# Nanobody design against a Flavobacterium DUF4468 domain-containing protein

Target, a DUF4468 domain-containing protein from Flavobacterium: MKTPLLIVAFVMATCFNAIAQDKKSLETQTAKMYQNTVDANYTEMVEDMYPKYFDIAPKEQLVEAYKKTDNPNYKMDIIYTMPNFEYGPIKKVGEGSYCIIKHDLRMKMTFKTILPAGEEEKLKESFKTNLQANSVVYNPKDNSFTITKRDEVIAVADKLTKNQWKFVKKGPTSLMEKLLDKKVVKALGL

Starting nanobody (numbered sequentially, not by an antibody scheme): QVQLVESGGGLVQAGGSLRLSCAASRRGFIVEDMAWFRQAPGKEREFVAKINFFFGTKTYGDSVKGRFTISRDKGKNTVYLQMDSLKPEDTAVYYCAAKVLIMIGLRLAPLEYWGQGTQVTVSS

A model of the two together, with the target as the first chain:
């Protein structure tokens, strides 16, 4: 009687299905997060964010802040580009699951008043340095900067998220430690 | 994480001068503007001066116009307040504030940060 072998095979098949569902769920939620970001669906966008962000600023404050990126001085947009998602391994740390995801991002900042002479070059350098951009292109015809970067996010599913995938923008270690447990920051090499 | 560090406060005699400075931490955000506010004991916070970092535009509160000058250090995320012809009425805690564009998620958000303040005391 091969009952033990059949039991092992059944358990392994169930485990494979669970892994496949987790990966598919991750890909679906990552695409949704990107779409909400590109479409400026700010109310939906903050729902994709890891809840510890709201210890830094409440959801309503963030939504209003994003809306203020269209103002008399400038407008900030996300320009659609193929994200080319690159998924790292899904890591378990304690009761949580984590995945570092790389993707392309294109931003456009348009100034509604002509910048003083020479300020365009200073802003290019500031955008490149402070946003860690791969390229910054100034277009004098419409007074805009196109900022292109390969960005990194961390997908998090834990007790706080009720095991739904929520996202953290990768940033400096001090910020990561405010958003994630120190043991998670260490385990992910953040 | 944006931190604002004020310096230059102190005790000065009426008619004297002081120069305040405020440095924002240098990385991870774009400064849109920086401003000075002040609060004397028992009074509401009062706008003193603001400078726009994109255009260089300066704005002053009526009570300090002609006596105070705001300026910036291009490239250092630093703002200065030159305070001349000081009066006892200028005695207050002076606060630096900055509006910055910072990546929160995949979008920039304009957020406001405040320093801890620096005491200015103008004696007769």
């Amino acid at each position: 009687m091969k009952t033990p072998l059949l039991i092992v095979a059944f358990v392994m098949a169930t485990c494979f299905n669970a892994i496949a569902q987790d990966k598919k769920s991750l890909e679906t939620q990552t695409a949704k997060m990107y779409q909400n970001t590109v479409d400026a669906n700010y109310t939906e966008m903050v729902e994709d964010m890891y809840p510890k962000y709201f210890d830094i600023a409440p959801k309503e404050q963030l939504v209003e802040a994003y809306k203020k990126t269209d103002n008399p001085n400038y407008k900030m947009d996300i320009i659609y580009t193929m994200p080319n998602f690159e998924y790292g391994p899904i890591k378990k740390v304690g009761e949580g699951s984590y995945c570092i995801i790389k993707h392309d991002l294109r931003m456009k900042m348009t100034f509604k008043t002509i910048l003083p002479a020479g300020e365009e070059e200073k802003l290019k350098e500031s955008f490149k340095t402070n946003l860690q951009a791969n390229s910054v292109v100034y277009n004098p015809k419409d007074n805009s900067f196109t900022i292109t970067k390969r960005d990194e996010v961390i997908a998090v599913a834990d007790k706080l998220t009720k095991n739904q995938w929520k996202f953290v923008k990768k940033g400096p270690t001090s910020l990561m430690e405010k958003l994630l447990d120190k043991k998670v920051v260490k385990a992910l090499g953040l | 994480q944006v931190q604002l560090v004020e310096s230059g406060g102190g005790l000065v005699q009426a008619g004297g001068s002081l120069r305040l400075s405020c440095a924002a931490s240098r990385r991870g955000f774009i400064v849109e503007d920086m401003a000075w506010f002040r609060q004397a004991p028992g009074k509401e916070r009062e706008f003193v001066a603001k400078i726009n970092f994109f255009f260089g535009t300066k704005t002053y509160g009526d009570s300090v116009k002609g006596r105070f000058t705001i300026s910036r250090d291009k490239g250092k995320n630093t703002v200065y307040l030159q305070m001349d012809s000081l009066k006892p009425e200028d005695t207050a805690v002076y606060y630096c504030a900055a509006k910055v564009l910072i990546m929160i998620g995949l979008r920039l958000a304009p957020l406001e940060y405040w320093g801890q303040g620096t005491q200015v005391t103008v004696s007769s």

All structures and binding outcomes here were predicted by computation, not measured.

1. Ile30→Tyr + Glu32→Gln + Gly105→Asp + Leu108→Val was predicted to weaken binding greatly relative to the starting design. In CDR3, Val108 lost leucine's packing on target Met76 and Leu131, while Asp105 formed a salt bridge with target Lys169 but sat near the like-charged Asp151. In CDR1, Tyr30 traded target Phe127 for Leu123 and Asn130, and Gln32 kept the hydrogen bond to target Tyr74. Lost hydrophobic contact and charge repulsion may both have contributed.

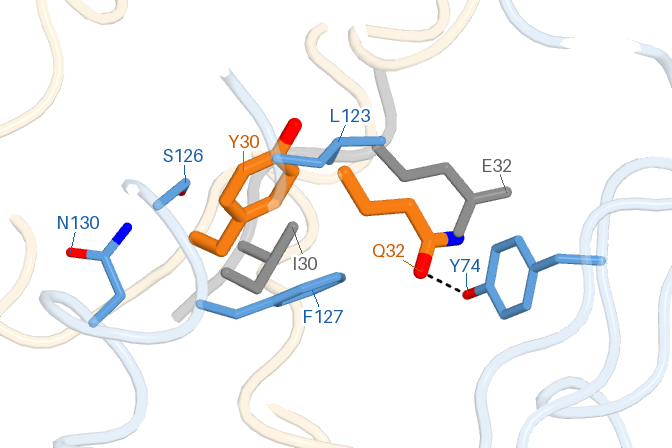
Ile30→Tyr and Glu32→Gln (old side chains gray, new ones orange) with target Tyr74, Leu123, Ser126, Phe127 and Asn130 (blue). The close-ups each come from a single predicted structure, whose polar contacts are dashed; some don't hold up in repeat predictions, and the text doesn't count them.

2. Gly28→Asn + Ile30→Tyr + Glu32→Lys + Phe55→Ala was strongly disfavored by the calculation. In CDR2, alanine was too short to replace the ring that had covered target Asn73, Phe111, Thr113 and Leu115. Lys32 lay against target Tyr74 without glutamate's hydrogen bond, and Tyr30 left target Ser126 and Phe127 for Leu123. These losses apparently outweighed a new backbone hydrogen bond from Asn28 to target Asn130.

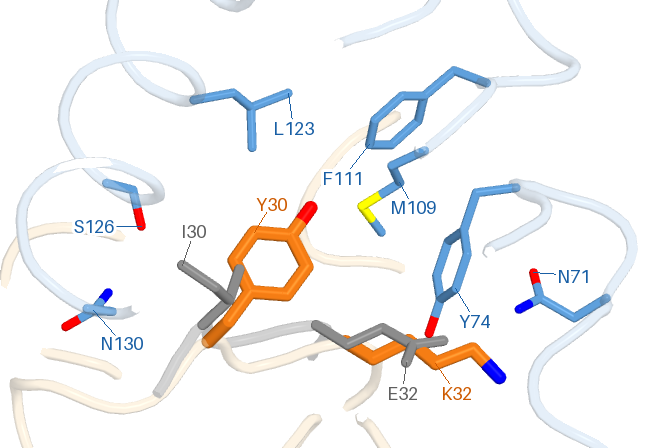
Ile30→Tyr and Glu32→Lys with target Asn71, Tyr74, Leu123 and Ser126.

3. Arg26→Glu + Phe29→Leu + Phe55→Val + Leu108→Pro left predicted binding about the same. Val55 gave up phenylalanine's broad contact and rested only on target Pro116, and Leu29 lost the backbone hydrogen bond to target Asn130. Pro108 stayed on target Met76 while exchanging Leu131 for Met107, and position 26 remained off the interface. New CDR3 contacts, including binder Met103 against target Leu131, may have compensated.

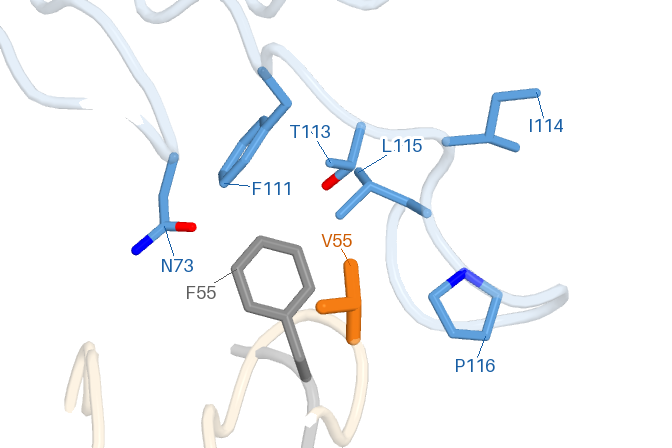
Phe55→Val with target Asn73, Phe111, Thr113, Leu115 and Pro116.

4. Phe53→Lys + Phe55→Tyr, both in CDR2, was computed to be neutral. Tyr55 kept an aromatic ring on target Phe111, Thr113 and Leu115 and added a hydrogen bond to the Thr113 backbone, though it no longer covered Asn73. Binder position 53 only grazed target Glu119 with either side chain, so the new positive charge formed no salt bridge.

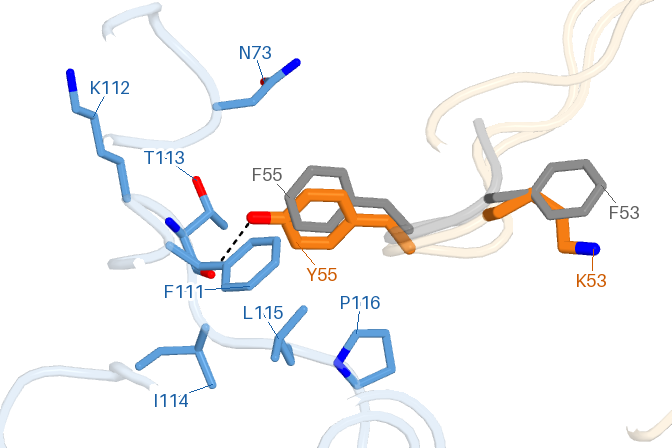
Phe55→Tyr and Phe53→Lys with target Asn73, Phe111, Thr113 and Leu115.

5. Ile30→Leu + Phe53→Tyr + Phe54→Tyr + Arg107→Leu made no clear difference to the calculation, and the starting design remained the current lead. In CDR3, Leu107 lost arginine's hydrogen bonds to target Tyr42 and the Thr37 backbone but still lay against both residues and against Met45, Tyr66 and Ile78. This suggested that nonpolar packing supplied much of that site's value. Leu30 added contact with target Leu131, and the two new tyrosines kept the contacts of the phenylalanines they replaced.

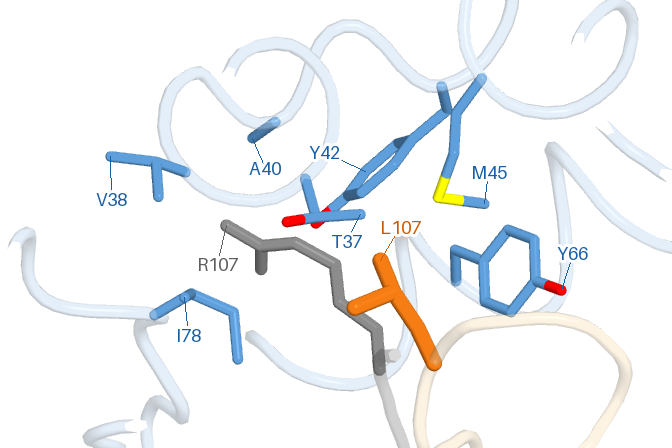
Arg107→Leu with target Thr37, Tyr42, Met45, Tyr66 and Ile78.

6. Ile104→Tyr + Pro110→Leu, both in CDR3, was predicted to strengthen binding, and this variant became the current lead. Tyr104 retained packing on target Tyr53 and Leu62 and its backbone hydrogen bond to target Tyr66, while its hydroxyl reached the Tyr53 backbone. Leu110 stayed against target Lys68 and formed a backbone-to-backbone hydrogen bond with target Ala65, plausibly because replacing proline supplied an amide NH. Either mutation could have driven the gain, which came despite the loss of binder Arg72's salt bridge to target Glu119.

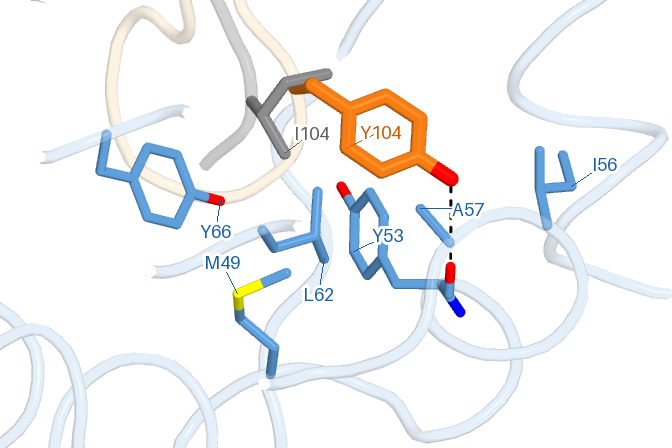
Ile104→Tyr with target Met49, Tyr53, Leu62 and Tyr66.

7. Phe29→Tyr + Met103→Glu + Tyr104→Ile + Leu110→Gln was computed to be level with the current lead. Ile104 lost tyrosine's contacts with target Tyr53, but Glu103 replaced packing on target Lys169 with salt bridges to both Lys149 and Lys169, although close to Asp151. Gln110 kept the backbone bond to target Ala65 and added a hydrogen bond to target Tyr74, while Tyr29 bonded as before. Gains and losses may have cancelled.

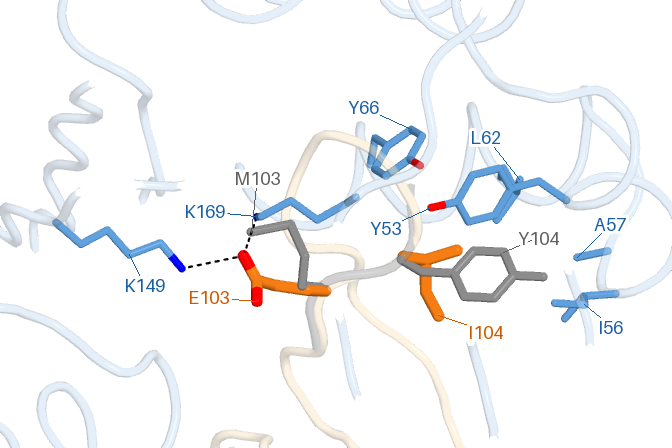
Tyr104→Ile and Met103→Glu with target Tyr53, Leu62, Tyr66, Lys149 and Lys169.

8. Leu106→Arg + Arg107→Tyr + Leu108→Tyr + Leu110→Asn was computed to be highly unfavorable, and the nanobody shifted on the target. Of arginine's broad network, Tyr107 retained only target Tyr66. Arg106 brought a charge to a methionine-rich surface and lost target Met33 and Met49. Tyr108 and Asn110 made new hydrogen bonds but gave up target Leu131 and Ala65, respectively. Together, the mutations probably disrupted the hydrophobic seating of CDR3.

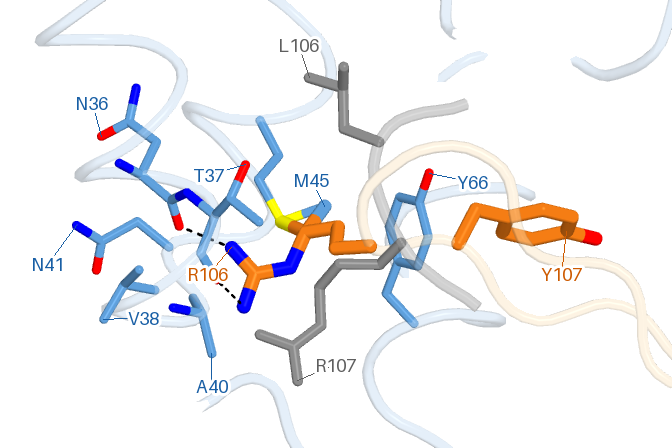
Leu106→Arg and Arg107→Tyr with target Thr37, Ala40, Met45 and Tyr66.

9. The calculation strongly disfavored Ile30→Arg + Phe54→Leu + Leu101→Pro + Tyr104→Trp. The nanobody adopted a different pose, with Trp104 packed extensively among target residues including Met33, Met45, Met49 and Phe167. Arg30 and Pro101 had no stable contacts, however, and Leu54 left the patch formed by target Tyr74, Met109, Phe111 and Leu123. One well-surrounded tryptophan apparently could not replace hydrophobic contacts spread across all three loops.

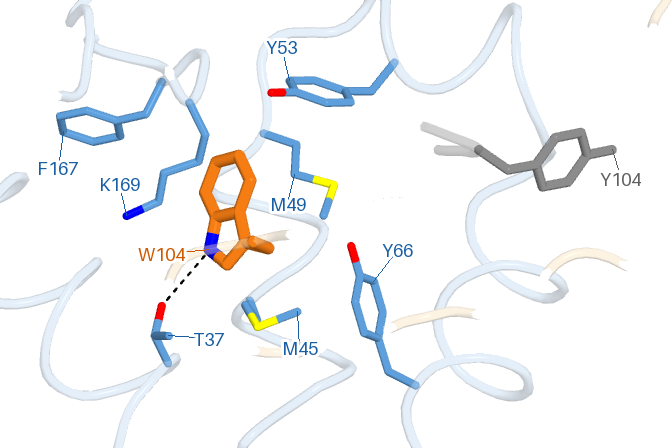
Tyr104→Trp with target Thr37, Met45, Met49, Tyr53 and Phe167, the old binder superimposed on the new pose.

10. Phe54→Trp + Leu110→Asn was predicted to weaken binding. Trp54 touched the same target residues as phenylalanine, and Asn110 kept the backbone bond to target Ala65 while adding a hydrogen bond to target Tyr74, so the local contacts did not explain the result. The cost may have lain elsewhere: binder Leu101 lost target Met109, and binder Gly28 and Ile30 lost their contacts with target Asn130.

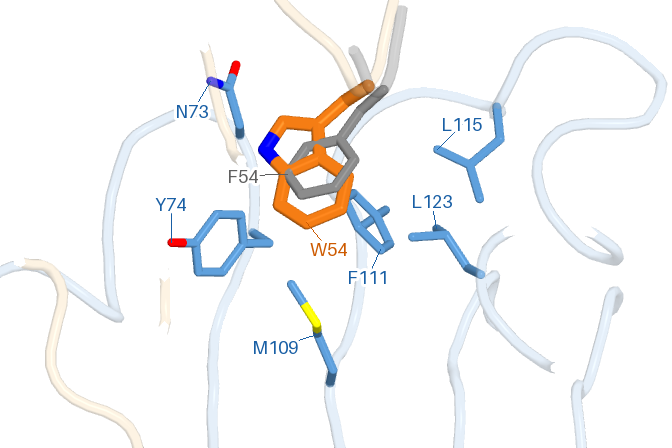
Phe54→Trp with target Tyr74, Met109, Phe111 and Leu123.

11. Phe29→Tyr + Glu32→Asp + Tyr104→Lys + Gly105→Pro was neither favored nor disfavored by the calculation. Lys104 lost both hydrogen bonds at that position and rested only on target Tyr66. Pro105 may have offset this by packing against target Met49, Tyr53, Phe167, Val168 and Lys169, where glycine had made little contact. Tyr29 lost its backbone bond to target Asn130, whereas the shorter acid at position 32 still reached target Tyr74.

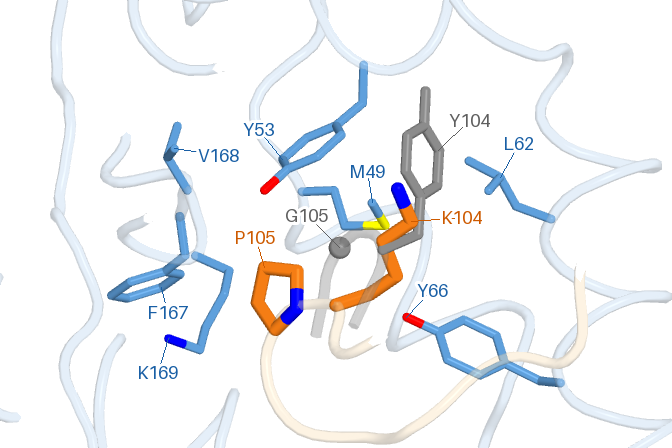
Gly105→Pro and Tyr104→Lys with target Met49, Tyr53, Tyr66, Phe167 and Lys169, the old binder superimposed on the new pose.

12. Tyr104→Trp + Leu110→Phe was computed to be very unfavorable. The variant could not be placed reliably on the target, so its contacts offered no explanation. In the current lead, these positions sat against target Tyr53 and Leu62 and against target Ala65 and Lys68, respectively. Two bulkier side chains may have been hard to fit along that helical surface, but this remained conjecture.

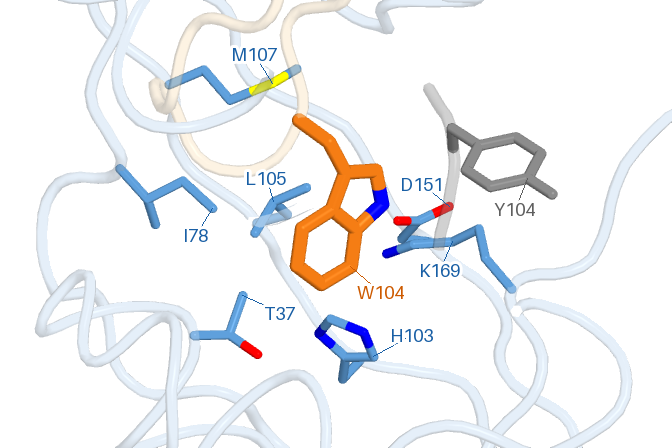
Tyr104→Trp with target Thr37, Ile78, His103, Met107 and Lys169, the variant superimposed on the earlier design's pose.

13. Ile30→Tyr + Tyr104→Gln was disfavored by the calculation. Gln104 kept target Leu62 and the backbone bond to target Tyr66 but lost both the packing and the hydrogen bond with target Tyr53. Tyr30 retained isoleucine's contacts and added target Leu123, yet binder Gly28 lost its bond to target Asn130. The larger ring may have displaced CDR1 slightly, though the two mutations' effects could not be separated.

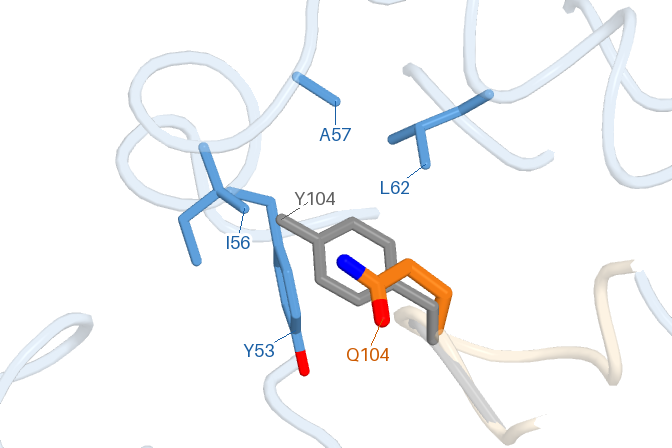
Tyr104→Gln with target Tyr53, Ile56, Ala57 and Leu62.

14. For Gly28→Phe + Phe55→Leu + Leu108→Tyr + Ala109→Met, the prediction was weaker binding. Phe28, Tyr108 and Met109 gained contact with target Gln132, Met107 and Leu62, respectively. Leu55, however, only brushed the target loop from Thr113 to Pro116, and binder Phe29 lost its backbone bond to target Asn130. Removing the ring at position 55 may have contributed, although valine had been tolerated there in variant 3.

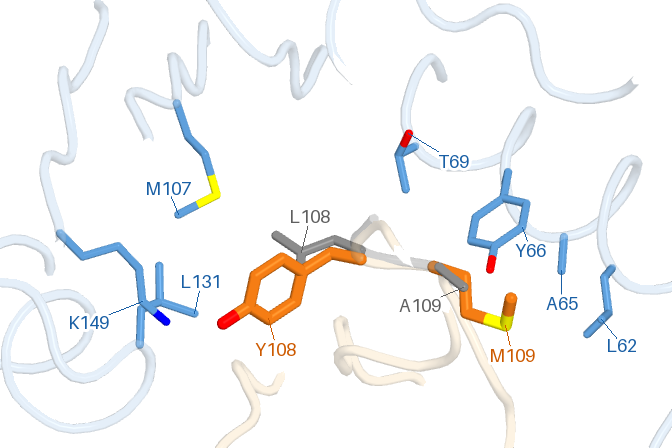
Leu108→Tyr and Ala109→Met with target Leu62, Ala65, Tyr66, Met107 and Leu131.

15. Arg27→Ile + Phe29→Trp, both in CDR1, was computed to be unfavorable. Neither new side chain found substantial packing. The backbone hydrogen bonds from binder positions 28 and 29 to target Asn130 disappeared, as did Ile30's contact with it. These side chains therefore seemed to matter mainly through their effect on the loop's position.

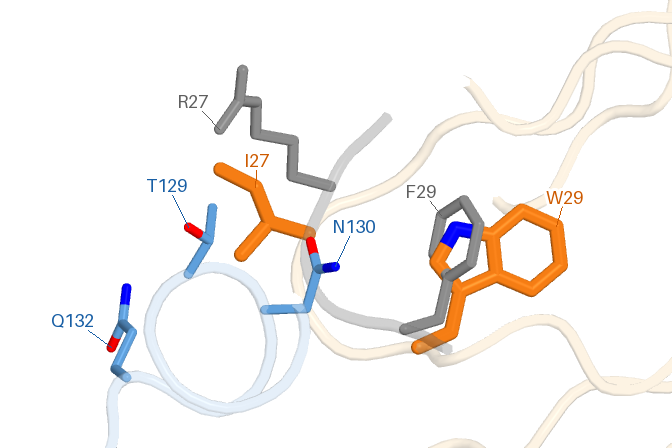
Arg27→Ile and Phe29→Trp with target Thr129, Asn130 and Gln132.

16. Glu32→Asp + Asp33→Ser + Phe55→Tyr + Tyr104→Val was favored by the calculation and became the current lead. Tyr55 hydrogen-bonded to the backbone of target Thr113 and exchanged target Phe111 for Pro116. Val104 lost the bond to the target Tyr53 backbone but packed on Tyr53 and Tyr66, keeping its backbone bond to the latter. Asp32 still bonded to target Tyr74, and position 33 remained without stable contact. Elsewhere, binder framework Lys74 gained a salt bridge with target Glu119, and binder Met103 reached target Met107. No single mutation could be credited.

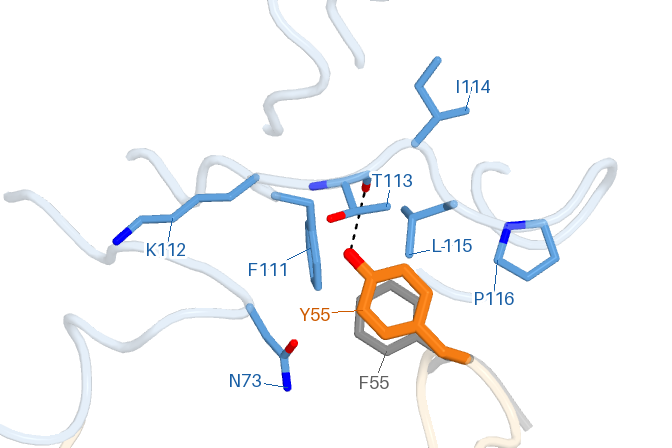
Phe55→Tyr with target Asn73, Phe111, Thr113, Leu115 and Pro116.

17. Val31→Ile + Tyr55→Phe left predicted binding essentially unchanged and was not carried forward. Position 31 in CDR1 made no lasting contact with either side chain. Phe55 lost the hydrogen bond to target Thr113 and moved from target Pro116 back to Phe111. Together with variant 4, this suggested that the two rings were nearly interchangeable and that the hydroxyl alone did not explain the preceding gain.

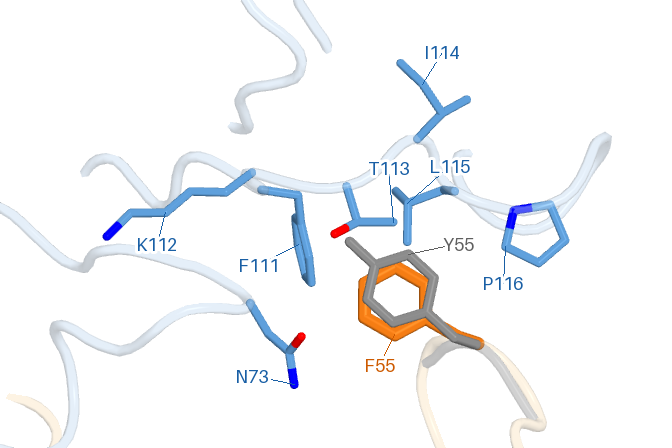
Tyr55→Phe with target Asn73, Phe111, Thr113, Leu115 and Pro116.

Variant 16 was the best design overall, with a confidently modelled interface and much stronger predicted binding than the start. It carried Glu32→Asp + Asp33→Ser + Phe55→Tyr + Ile104→Val + Pro110→Leu.

Final sequence: QVQLVESGGGLVQAGGSLRLSCAASRRGFIVDSMAWFRQAPGKEREFVAKINFFYGTKTYGDSVKGRFTISRDKGKNTVYLQMDSLKPEDTAVYYCAAKVLIMVGLRLALLEYWGQGTQVTVSS

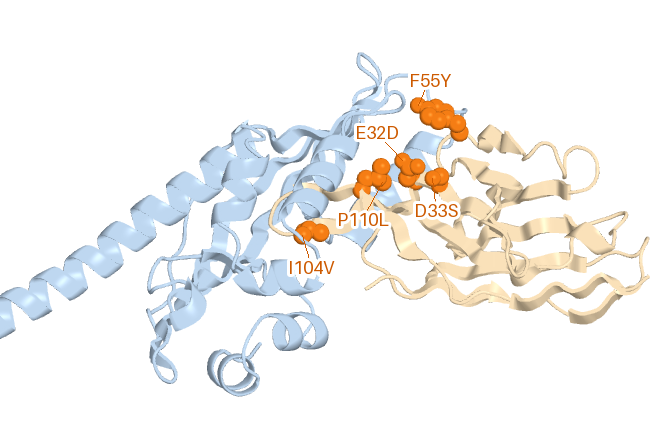
The final complex, with the target pale blue, the binder pale orange and side chains that differ from the start as orange spheres.

The predictions favored a largely hydrophobic CDR3 secured by backbone hydrogen bonds. Binder Leu101 lay on target Tyr74 and Met109, Leu106 on target Met33 and Thr37, and Leu108 on target Met76 and Leu131. Position 107 suited arginine or leucine, whose aliphatic portions covered target Tyr42, Met45, Tyr66 and Ile78. Position 104 accepted valine, isoleucine or tyrosine with its backbone bonded to target Tyr66, and leucine at 110 allowed a backbone bond to target Ala65 that proline had lacked.

Outside CDR3, the predictions favored an aliphatic residue at binder position 30 against target Ser126 and Phe127, an acid at 32 bonded to target Tyr74, and a CDR1 backbone within reach of target Asn130. Phenylalanine or tyrosine suited both 54 and 55, against the target surface around Phe111 and Leu115. Disfavored variants included those with tyrosine or arginine at 30, tryptophan at 29, 54 or 104, tyrosine at 108, or a charge at 105 or 106. Because every variant combined mutations, these were patterns to avoid rather than isolated effects of single residues.